A binder to this site on the medium/long-chain acyl-CoA thioesterase YigI from Burkholderiales had to match a chemically mixed surface. Its β-strands and adjoining loops placed aromatic and methionine side chains among small polar residues, glycines and charges of both signs, so covering the nonpolar groups also meant accommodating their polar neighbours.

Target sequence: MNPAVLEAGADSVTDHTPDHTPDTRALFAQVAFNHLLGLQREFAEGGVARLSLDLRPELTNNFGVVHGGVLMSLMDSAMSSAALSASGFQKAVVTIDMSTSFHRPGRGRLLAHASCQGGGRSVCFCEARVEDASGQVVARAMGTFRYVRV

Starting minibinder sequence: MTLEEQIRESVKAMEEAHIAKVKRLLKADDPEIGEGEYAADVDHHSGRFREFIRHMLEAALRVAFG

Predicted structure:
Amino acid sequence: MNPAVLEAGADSVTDHTPDHTPDTRALFAQVAFNHLLGLQREFAEGGVARLSLDLRPELTNNFGVVHGGVLMSLMDSAMSSAALSASGFQKAVVTIDMSTSFHRPGRGRLLAHASCQGGGRSVCFCEARVEDASGQVVARAMGTFRYVRV
Amino acid sequence: MTLEEQIRESVKAMEEAHIAKVKRLLKADDPEIGEGEYAADVDHHSGRFREFIRHMLEAALRVAFG
């Protein structure tokens, strides 16, 4: 007899995971990479977001000009924030793709403005731009994001 | 072919690829999307992409002559 098979999980599936609705609004502050870069989220609501970054030497070349990868990371975070806010912070997002154009050298304090331009239930399309303190456009991006459950 | 013509051909190819992506993702997300809503969504996102490209072309011309 191997009828002593203990159905420990099947018949007594009692995994009553607490009903937890994660607050995806809080995810920005928990991402170590955002802290590494020094990204600050000024706001994210209704499909719109604004982030800021005060440049420091580690993020620039010898002339104080921001590296393109930092601009891409700043805009990716801004668009992700816009997408999160468009979901009412009920979902998380992952980046599917991103297209970037670099317009001017970025120096000093940078501001990223992003908006969710709509999409479907599980994808959204966003755009962003980065301006310097004088309001000059430093870079622009478009991105595609997928909503995922938390 | 001039540099400008080469740039315009490359931009056209990027636009076509972007629109094809938008169409595929919208249909995959809602296979029963109404034809009118689908067309309006595609047109909207095509317009957003054309604006992105316009800014890219302006920046390229500034670098070439500035």

All structures and binding effects described here were computed, not measured. The 66-residue binder faced the target with two helices; every mutation was in the binder, and all residues numbered above 66 belong to the target. Each trial was compared with the parent sequence, meaning the best design up to that point.

Trial 1 introduced p.Phe49Gln in helix 2, where the phenylalanine had only grazed target Met142. In predicted binding, the variant fell far short of the parent sequence and was dropped. It could not be placed reliably on the target, so its contacts were unknown. A polar amide may have been costly to bury beside a nonpolar methionine.

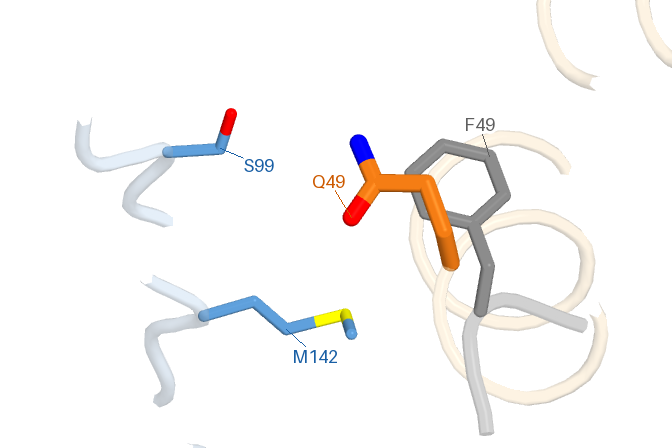
Close-up of p.Phe49Gln, with the old side chain in gray, the new one in orange, and target Ser99 and Met142 in blue. These views use one predicted model apiece and draw its polar contacts as dashes; the text goes by what most predictions agree on, which may be fewer bonds.

Trial 2 combined p.Asp29Arg and p.His55Tyr. Asp29, in helix 1, had lain against the target's Gly120–Ser122 loop, hydrogen bonding to its backbone and to the Ser122 side chain; His55, in helix 2, had rested on target Arg140. With both mutations in place, the target was predicted to be engaged far worse, and no dependable binding geometry emerged. Arginine probably could not replace a carboxylate as a hydrogen-bond acceptor, although the tyrosine may also have contributed.

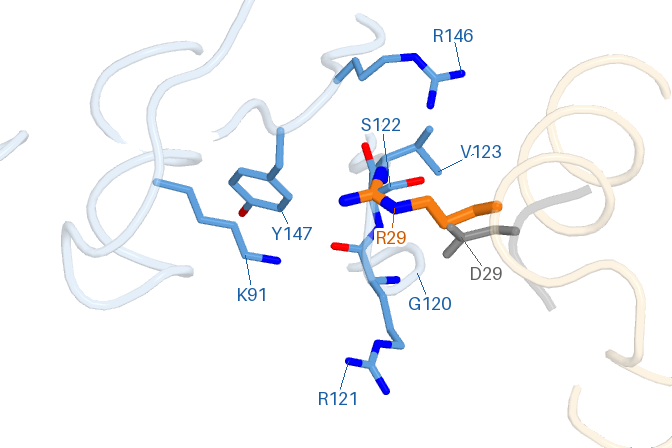
The p.Asp29Arg site, with the variant laid onto the earlier design's pose, and target residues including Gly120, Arg121, Ser122 and Val123.

Trial 3 paired p.His44Ser with p.His55Trp in helix 2. His44 had hydrogen bonded to the backbone and side chain of target Gln117, and His55 had contacted Arg140. Owing to these mutations, the modelled interaction was severely undermined, leaving the binder's position uncertain. Serine may have been too short to reach Gln117, or tryptophan too bulky beside Arg140; the effects were not separated.

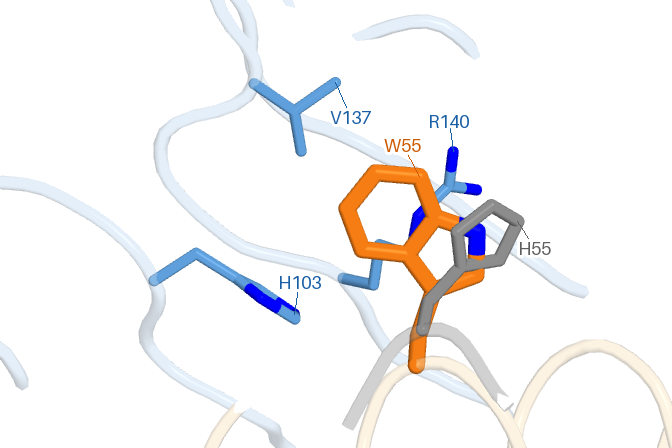
The p.His55Trp site with target His103, Val137 and Arg140.

In trial 4, p.Arg48Asn replaced a helix 2 arginine that lay against target Glu127 and formed a salt bridge with it. The mutation rated as a large loss for predicted binding, and the parent sequence stood. No trustworthy complex was obtained, but the short, neutral asparagine presumably could not maintain the pairing with the glutamate.

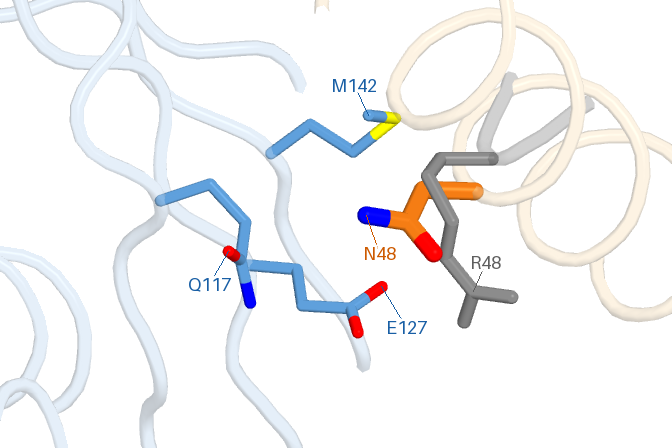
The p.Arg48Asn site with target Gln117, Glu127 and Met142.

Trial 5 made p.Phe49Val, again replacing the ring that brushed target Met142. According to the prediction, this variant bound far better than the parent sequence, and it became the new parent. Val49 settled against Met142. Elsewhere, binder His18 gained a hydrogen bond to Ser99, Leu26 reached Gly119, and Asp29 bonded to the Val123 backbone, while Arg48 and Arg62 lost their packing against Glu127 and Arg104, respectively. Taken with the glutamine result, this suggested that a side chain both compact and nonpolar let the helices seat better.

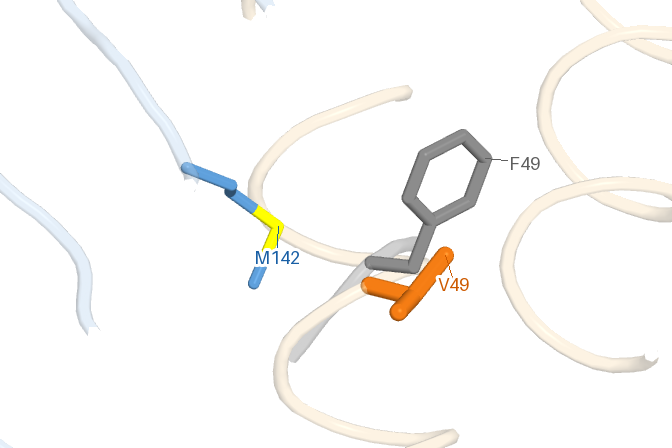
The p.Phe49Val site with target Met142.

Trial 6 tested p.Arg48Tyr, at an arginine that now touched target Gln117 while keeping its salt bridge to Glu127. The variant greatly underperformed the parent sequence in computed binding and had no well-defined placement. Tyrosine and asparagine differ widely in size but are both neutral, which pointed to a need for arginine's charge, perhaps together with its flexible reach.

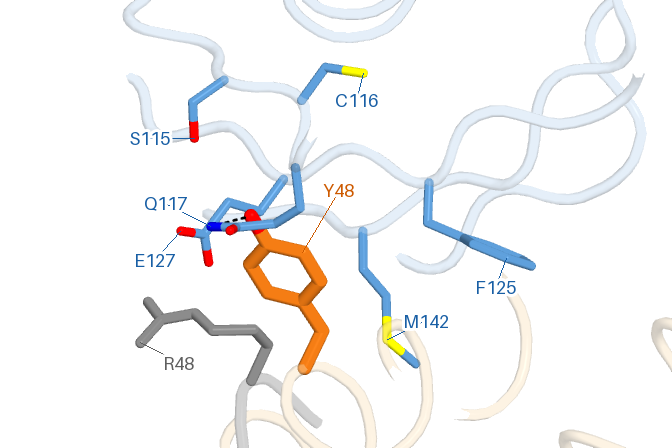
The p.Arg48Tyr site with target residues including Gln117, Phe125, Glu127 and Met142.

Trial 7 introduced p.Ile53Tyr at a helix 2 position with no persistent target contact. With tyrosine in place, predicted engagement was far worse than for the parent sequence, which was retained. The binder's orientation was unresolved, and the contacts offered no explanation for the loss.

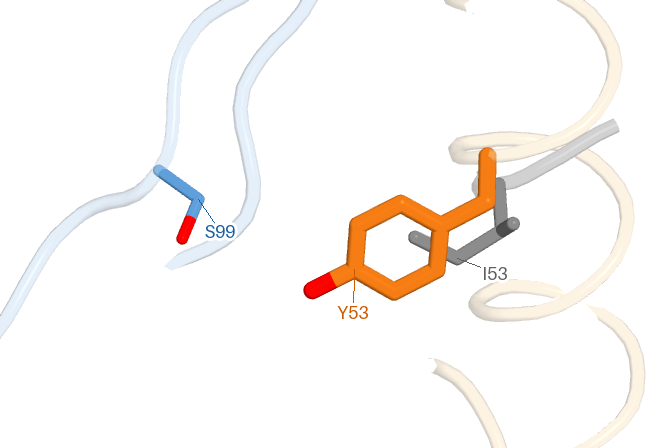
The p.Ile53Tyr site with target Ser99.

In trial 8, p.Asp41Lys reversed the charge of a helix 2 residue that had made no lasting contact with the target. As a result, the modelled interaction was reinforced, and the mutation was carried forward. Lys41 hydrogen bonded to the backbone of target Gly119. Its long side chain probably delivered a donor to a loop carbonyl, which aspartate could not do.

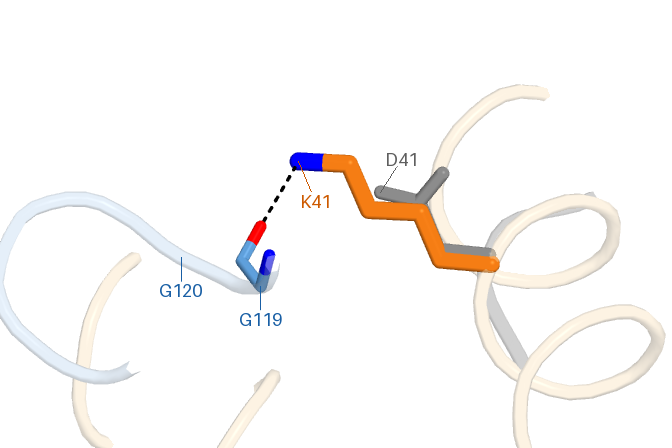
The p.Asp41Lys site with target Gly119 and Gly120.

Trial 9 combined p.Ile53Tyr and p.Val63Lys in helix 2, where neither original residue had consistently touched the target. The pair counted as a gain for predicted binding, and both entered the parent sequence. Lys63 hydrogen bonded to the backbone of target Phe102 and lay against His103, whereas Tyr53 only skimmed Ser99. Binder His18 exchanged its bond to Ser99 for contact with Met142, and Arg48 lost its contact with Gln117. Lys63 was a plausible contributor but was not tested alone. Since Tyr53 had fared so poorly in trial 7, its effect apparently depended on the residue at position 41, position 63 or both.

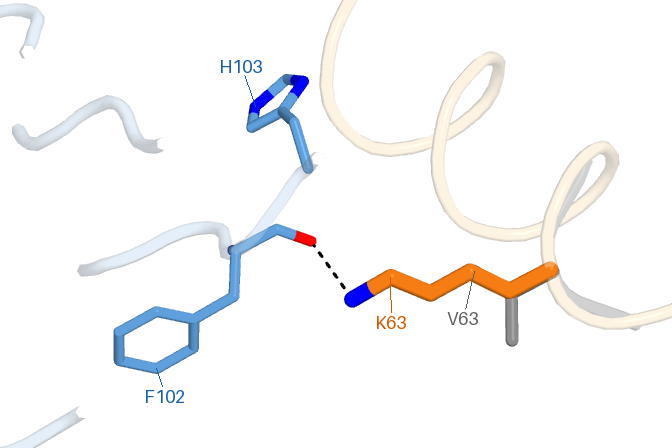
The p.Val63Lys site with target Phe102 and His103.

Trial 10 made p.Lys63Leu, removing the amine bonded to the target's Phe102 backbone and altering the chain beside His103. According to the prediction, the variant bound about as well as the parent sequence, which kept its lysine. Leu63 made only glancing contact with those residues. The lysine's hydrogen bond therefore seemed dispensable, and was unlikely to explain the preceding gain by itself.

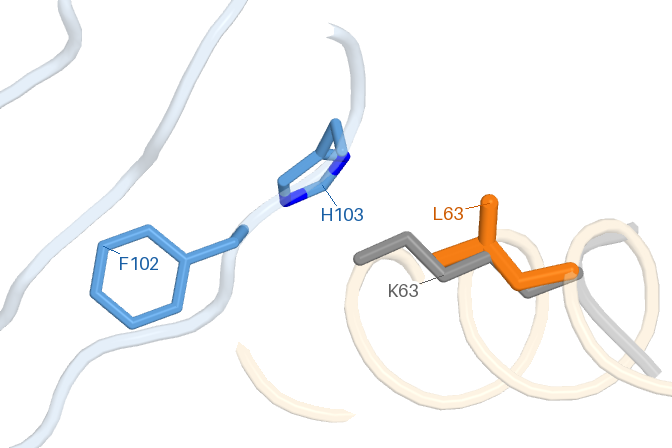
The p.Lys63Leu site with target Phe102 and His103.

Trial 11 changed helix 1 with p.Lys21Leu and p.Val22Phe. Lys21 had formed a salt bridge with target Asp97 and a hydrogen bond with Thr144, and Val22 had rested on Phe125. The variant's predicted binding lagged behind that of the parent sequence. Leu21 scarcely reached Asp97, and although Phe22 still met Phe125, binder Leu25 lost contact with that ring, as did Lys63 with His103. The missing polar bonds, crowding by the larger Phe22, or both could have been responsible.

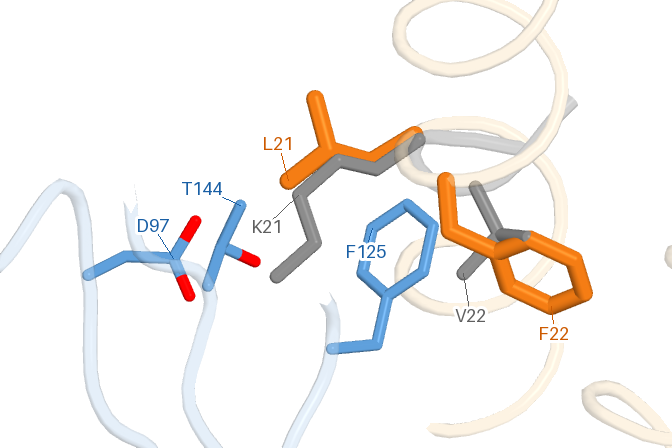
The p.Lys21Leu and p.Val22Phe sites with target Asp97, Phe125 and Thr144.

Trial 12 paired p.Asp30Asn with p.His44Phe. Asp30, in the binder's loop, had formed a salt bridge with target Arg121, and His44 had hydrogen bonded to Gln117. With both in place, the target was predicted to be engaged about as well as before, and neither was adopted. Asn30 stayed against Arg121 with a hydrogen bond, while Phe44 leaned on Gln117. Each may have traded one interaction for another of similar worth.

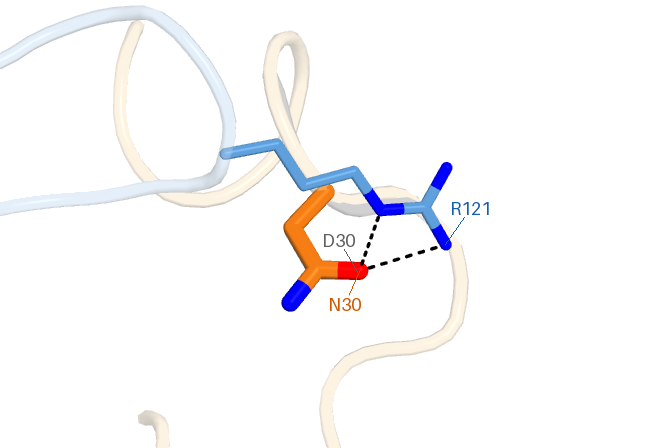
The p.Asp30Asn site with target Arg121.

Trial 13 combined p.Asp29Gly and p.Phe52Met. Asp29 had bonded to the target backbone from Arg121 to Val123, and Phe52, in helix 2, had covered Ser99–Ser101 and Arg140–Met142. Owing to the pair, the computed interaction was weakened. Gly29 hardly met the loop, Met52 lacked the contacts with Ser99 and Ser101, and binder Asp30 no longer lay against Arg121. A new hydrogen bond from Tyr53 to Ser99 apparently did not compensate. Loss of either the carboxylate or the broad ring could have mattered.

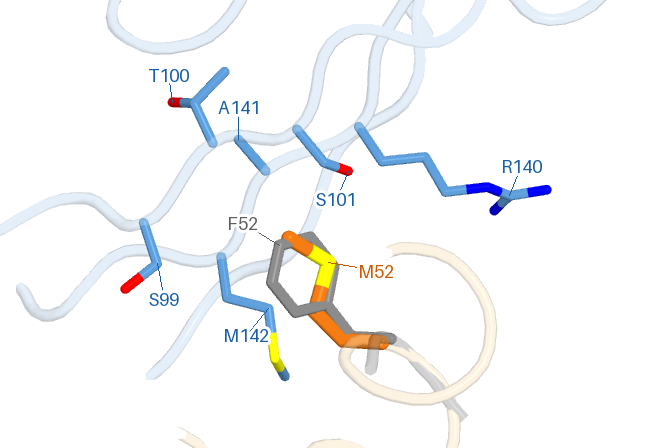
The p.Phe52Met site with target Ser99–Ser101 and Arg140–Met142.

In trial 14, p.Glu32Asp shortened a binder loop residue that had no stable contact with the target. The mutation rated as neutral for predicted binding and was not kept. Asp32 also stayed clear of the target, so a change that preserved the charge probably had little to disturb.

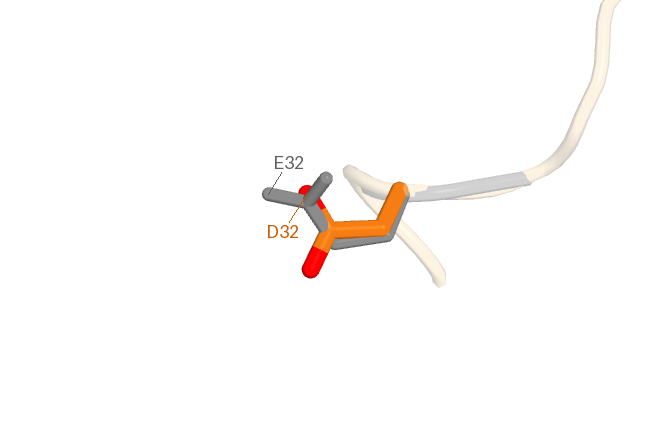
The p.Glu32Asp site, with no target residue near enough to be drawn.

Trial 15 introduced p.Lys41Ser and p.His45Trp in helix 2. Lys41 had bonded to the target's Gly119 backbone, and His45 had sat against Gln117 and Phe125. According to the prediction, the variant bound worse than the parent sequence. Ser41 lost touch with the target, whereas Trp45 kept the histidine's partners and added Cys126 and Met142. Binder His44 gained packing against Gln117, Lys63 lost it against His103, and Arg62 no longer lay near the like-charged Arg104. The wider contact may have failed to offset the lost backbone bond, or the indole may have shifted the helix.

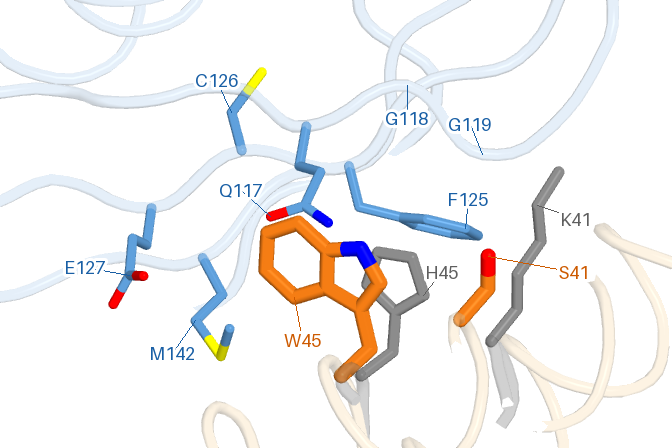
The p.His45Trp and p.Lys41Ser sites with target residues including Gln117, Gly119, Phe125, Cys126 and Met142.

Trial 16 tested p.Met56Leu, at a helix 2 residue lying on target Ser101. The variant's predicted binding paralleled that of the parent sequence, which remained unchanged. Leu56 preserved the contact, although binder Phe52 lost its own with Ser101. A nonpolar side chain of similar volume appeared sufficient here.

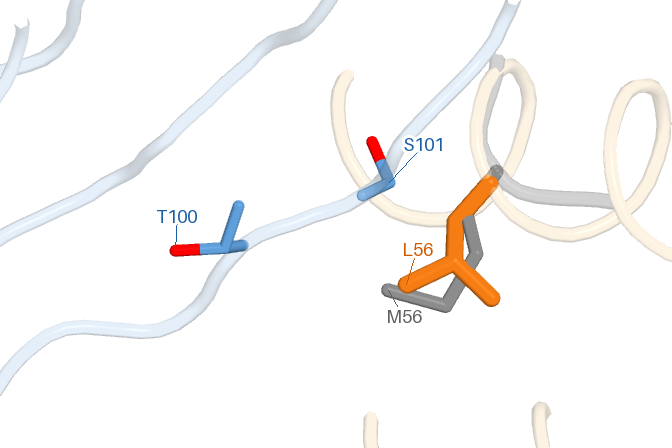
The p.Met56Leu site with target Thr100 and Ser101.

In trial 17, p.Leu25Phe enlarged a helix 1 residue that abutted target Phe125. With phenylalanine in place, modelled engagement was about equal to that of the parent sequence, and leucine was retained. Phe25 spread across Ile96, Val123, Phe125 and Thr144, but binder Lys21 lost its hydrogen bond to Thr144. The added packing and the lost bond may have cancelled.

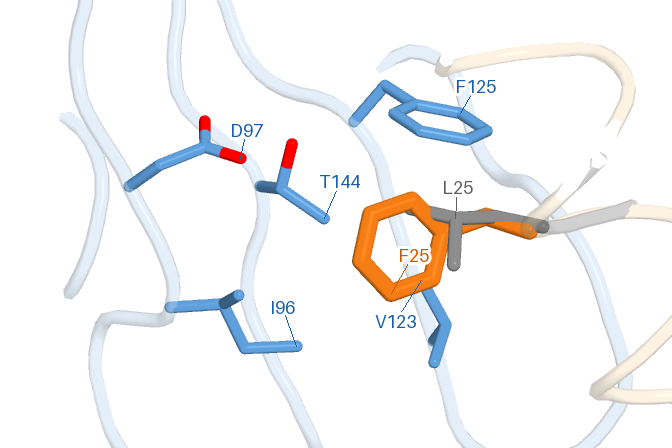
The p.Leu25Phe site with target Ile96, Asp97, Val123, Phe125 and Thr144.

Trial 18 made p.His45Leu, replacing the imidazole beside target Gln117 and Phe125. The mutation left the predicted interaction essentially undisturbed and was not carried forward. Leu45 touched the same residues, and binder Arg48 regained contact with Gln117. This position seemed to depend on filling space more than on histidine's polar atoms.

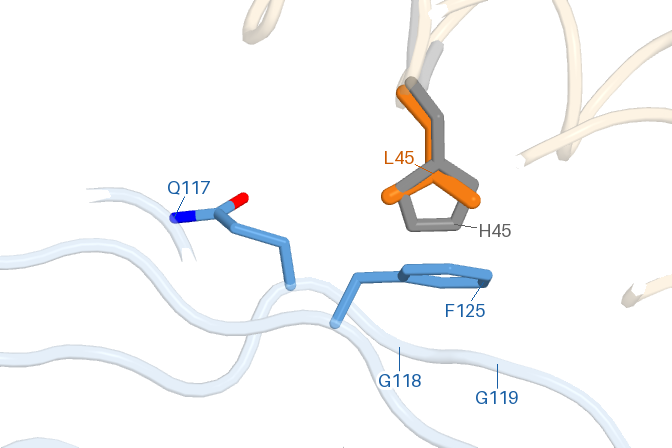
The p.His45Leu site with target Gln117, Gly118, Gly119 and Phe125.

Trial 19 introduced p.Asp29Trp, at the aspartate that nestled against target Gly120–Val123 and bonded to its backbone and the Ser122 hydroxyl. The mutation counted as a loss for predicted binding. Trp29 instead lay against Val123, Phe125 and Thr144, without those hydrogen bonds. Binder Lys21 also lost its bond to Thr144, and Asp30 its packing against Arg121. Nonpolar bulk thus appeared a poor substitute for a small acceptor, consistent with the variants that carried arginine or glycine here.

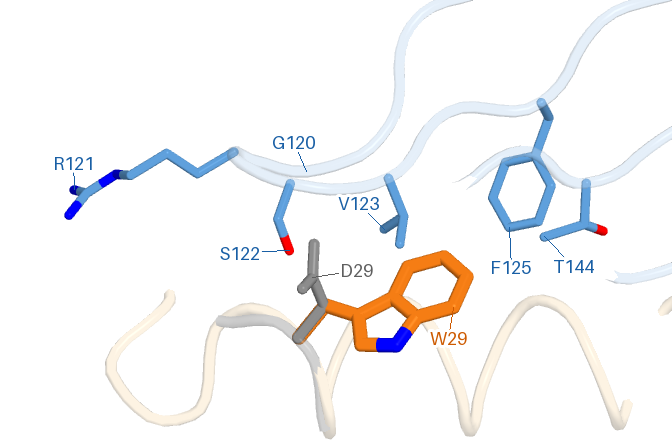
The p.Asp29Trp site with target Gly120–Val123, Phe125 and Thr144.

The best design overall was that of trial 9. It carried p.Asp41Lys, p.Phe49Val, p.Ile53Tyr and p.Val63Lys, and was predicted to bind far better than the starting design.

Final sequence: MTLEEQIRESVKAMEEAHIAKVKRLLKADDPEIGEGEYAAKVDHHSGRVREFYRHMLEAALRKAFG

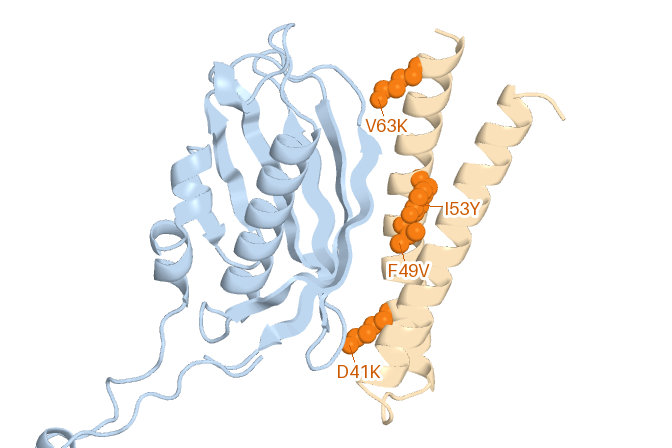
The whole final complex, with the target in pale blue, the binder in pale orange, and side chains that differ from the start as orange spheres.

Overall, the predictions favored a closely fitted nonpolar centre with specific polar partners around it. The clearest preferences, each supported by single mutations, were compact, nonpolar Val49 against target Met142, Arg48 opposite Glu127, Asp29 at the Arg121–Val123 backbone, and Lys41 reaching Gly119. Phe52 across the strands and Lys21 beside Asp97 also appeared worth keeping, as did His55 on Arg140, though these were changed only in pairs. Binder Val22, Leu25 and Leu26 supplied aliphatic cover for target Phe125.

The predictions tolerated phenylalanine at binder position 25, leucine at 45, 56 or 63, aspartate at 32, and Asn30 together with Phe44, while Tyr53 was acceptable only in some sequence backgrounds. They disfavored glutamine or a bulky ring at 49, a neutral residue at 48, and removal of the carboxylate at 29. Larger aromatic residues at 25, 29 and 45 reached new target residues without any of those variants improving predicted binding, so matching the local size, charge and hydrogen bonding appeared to matter more than adding bulk.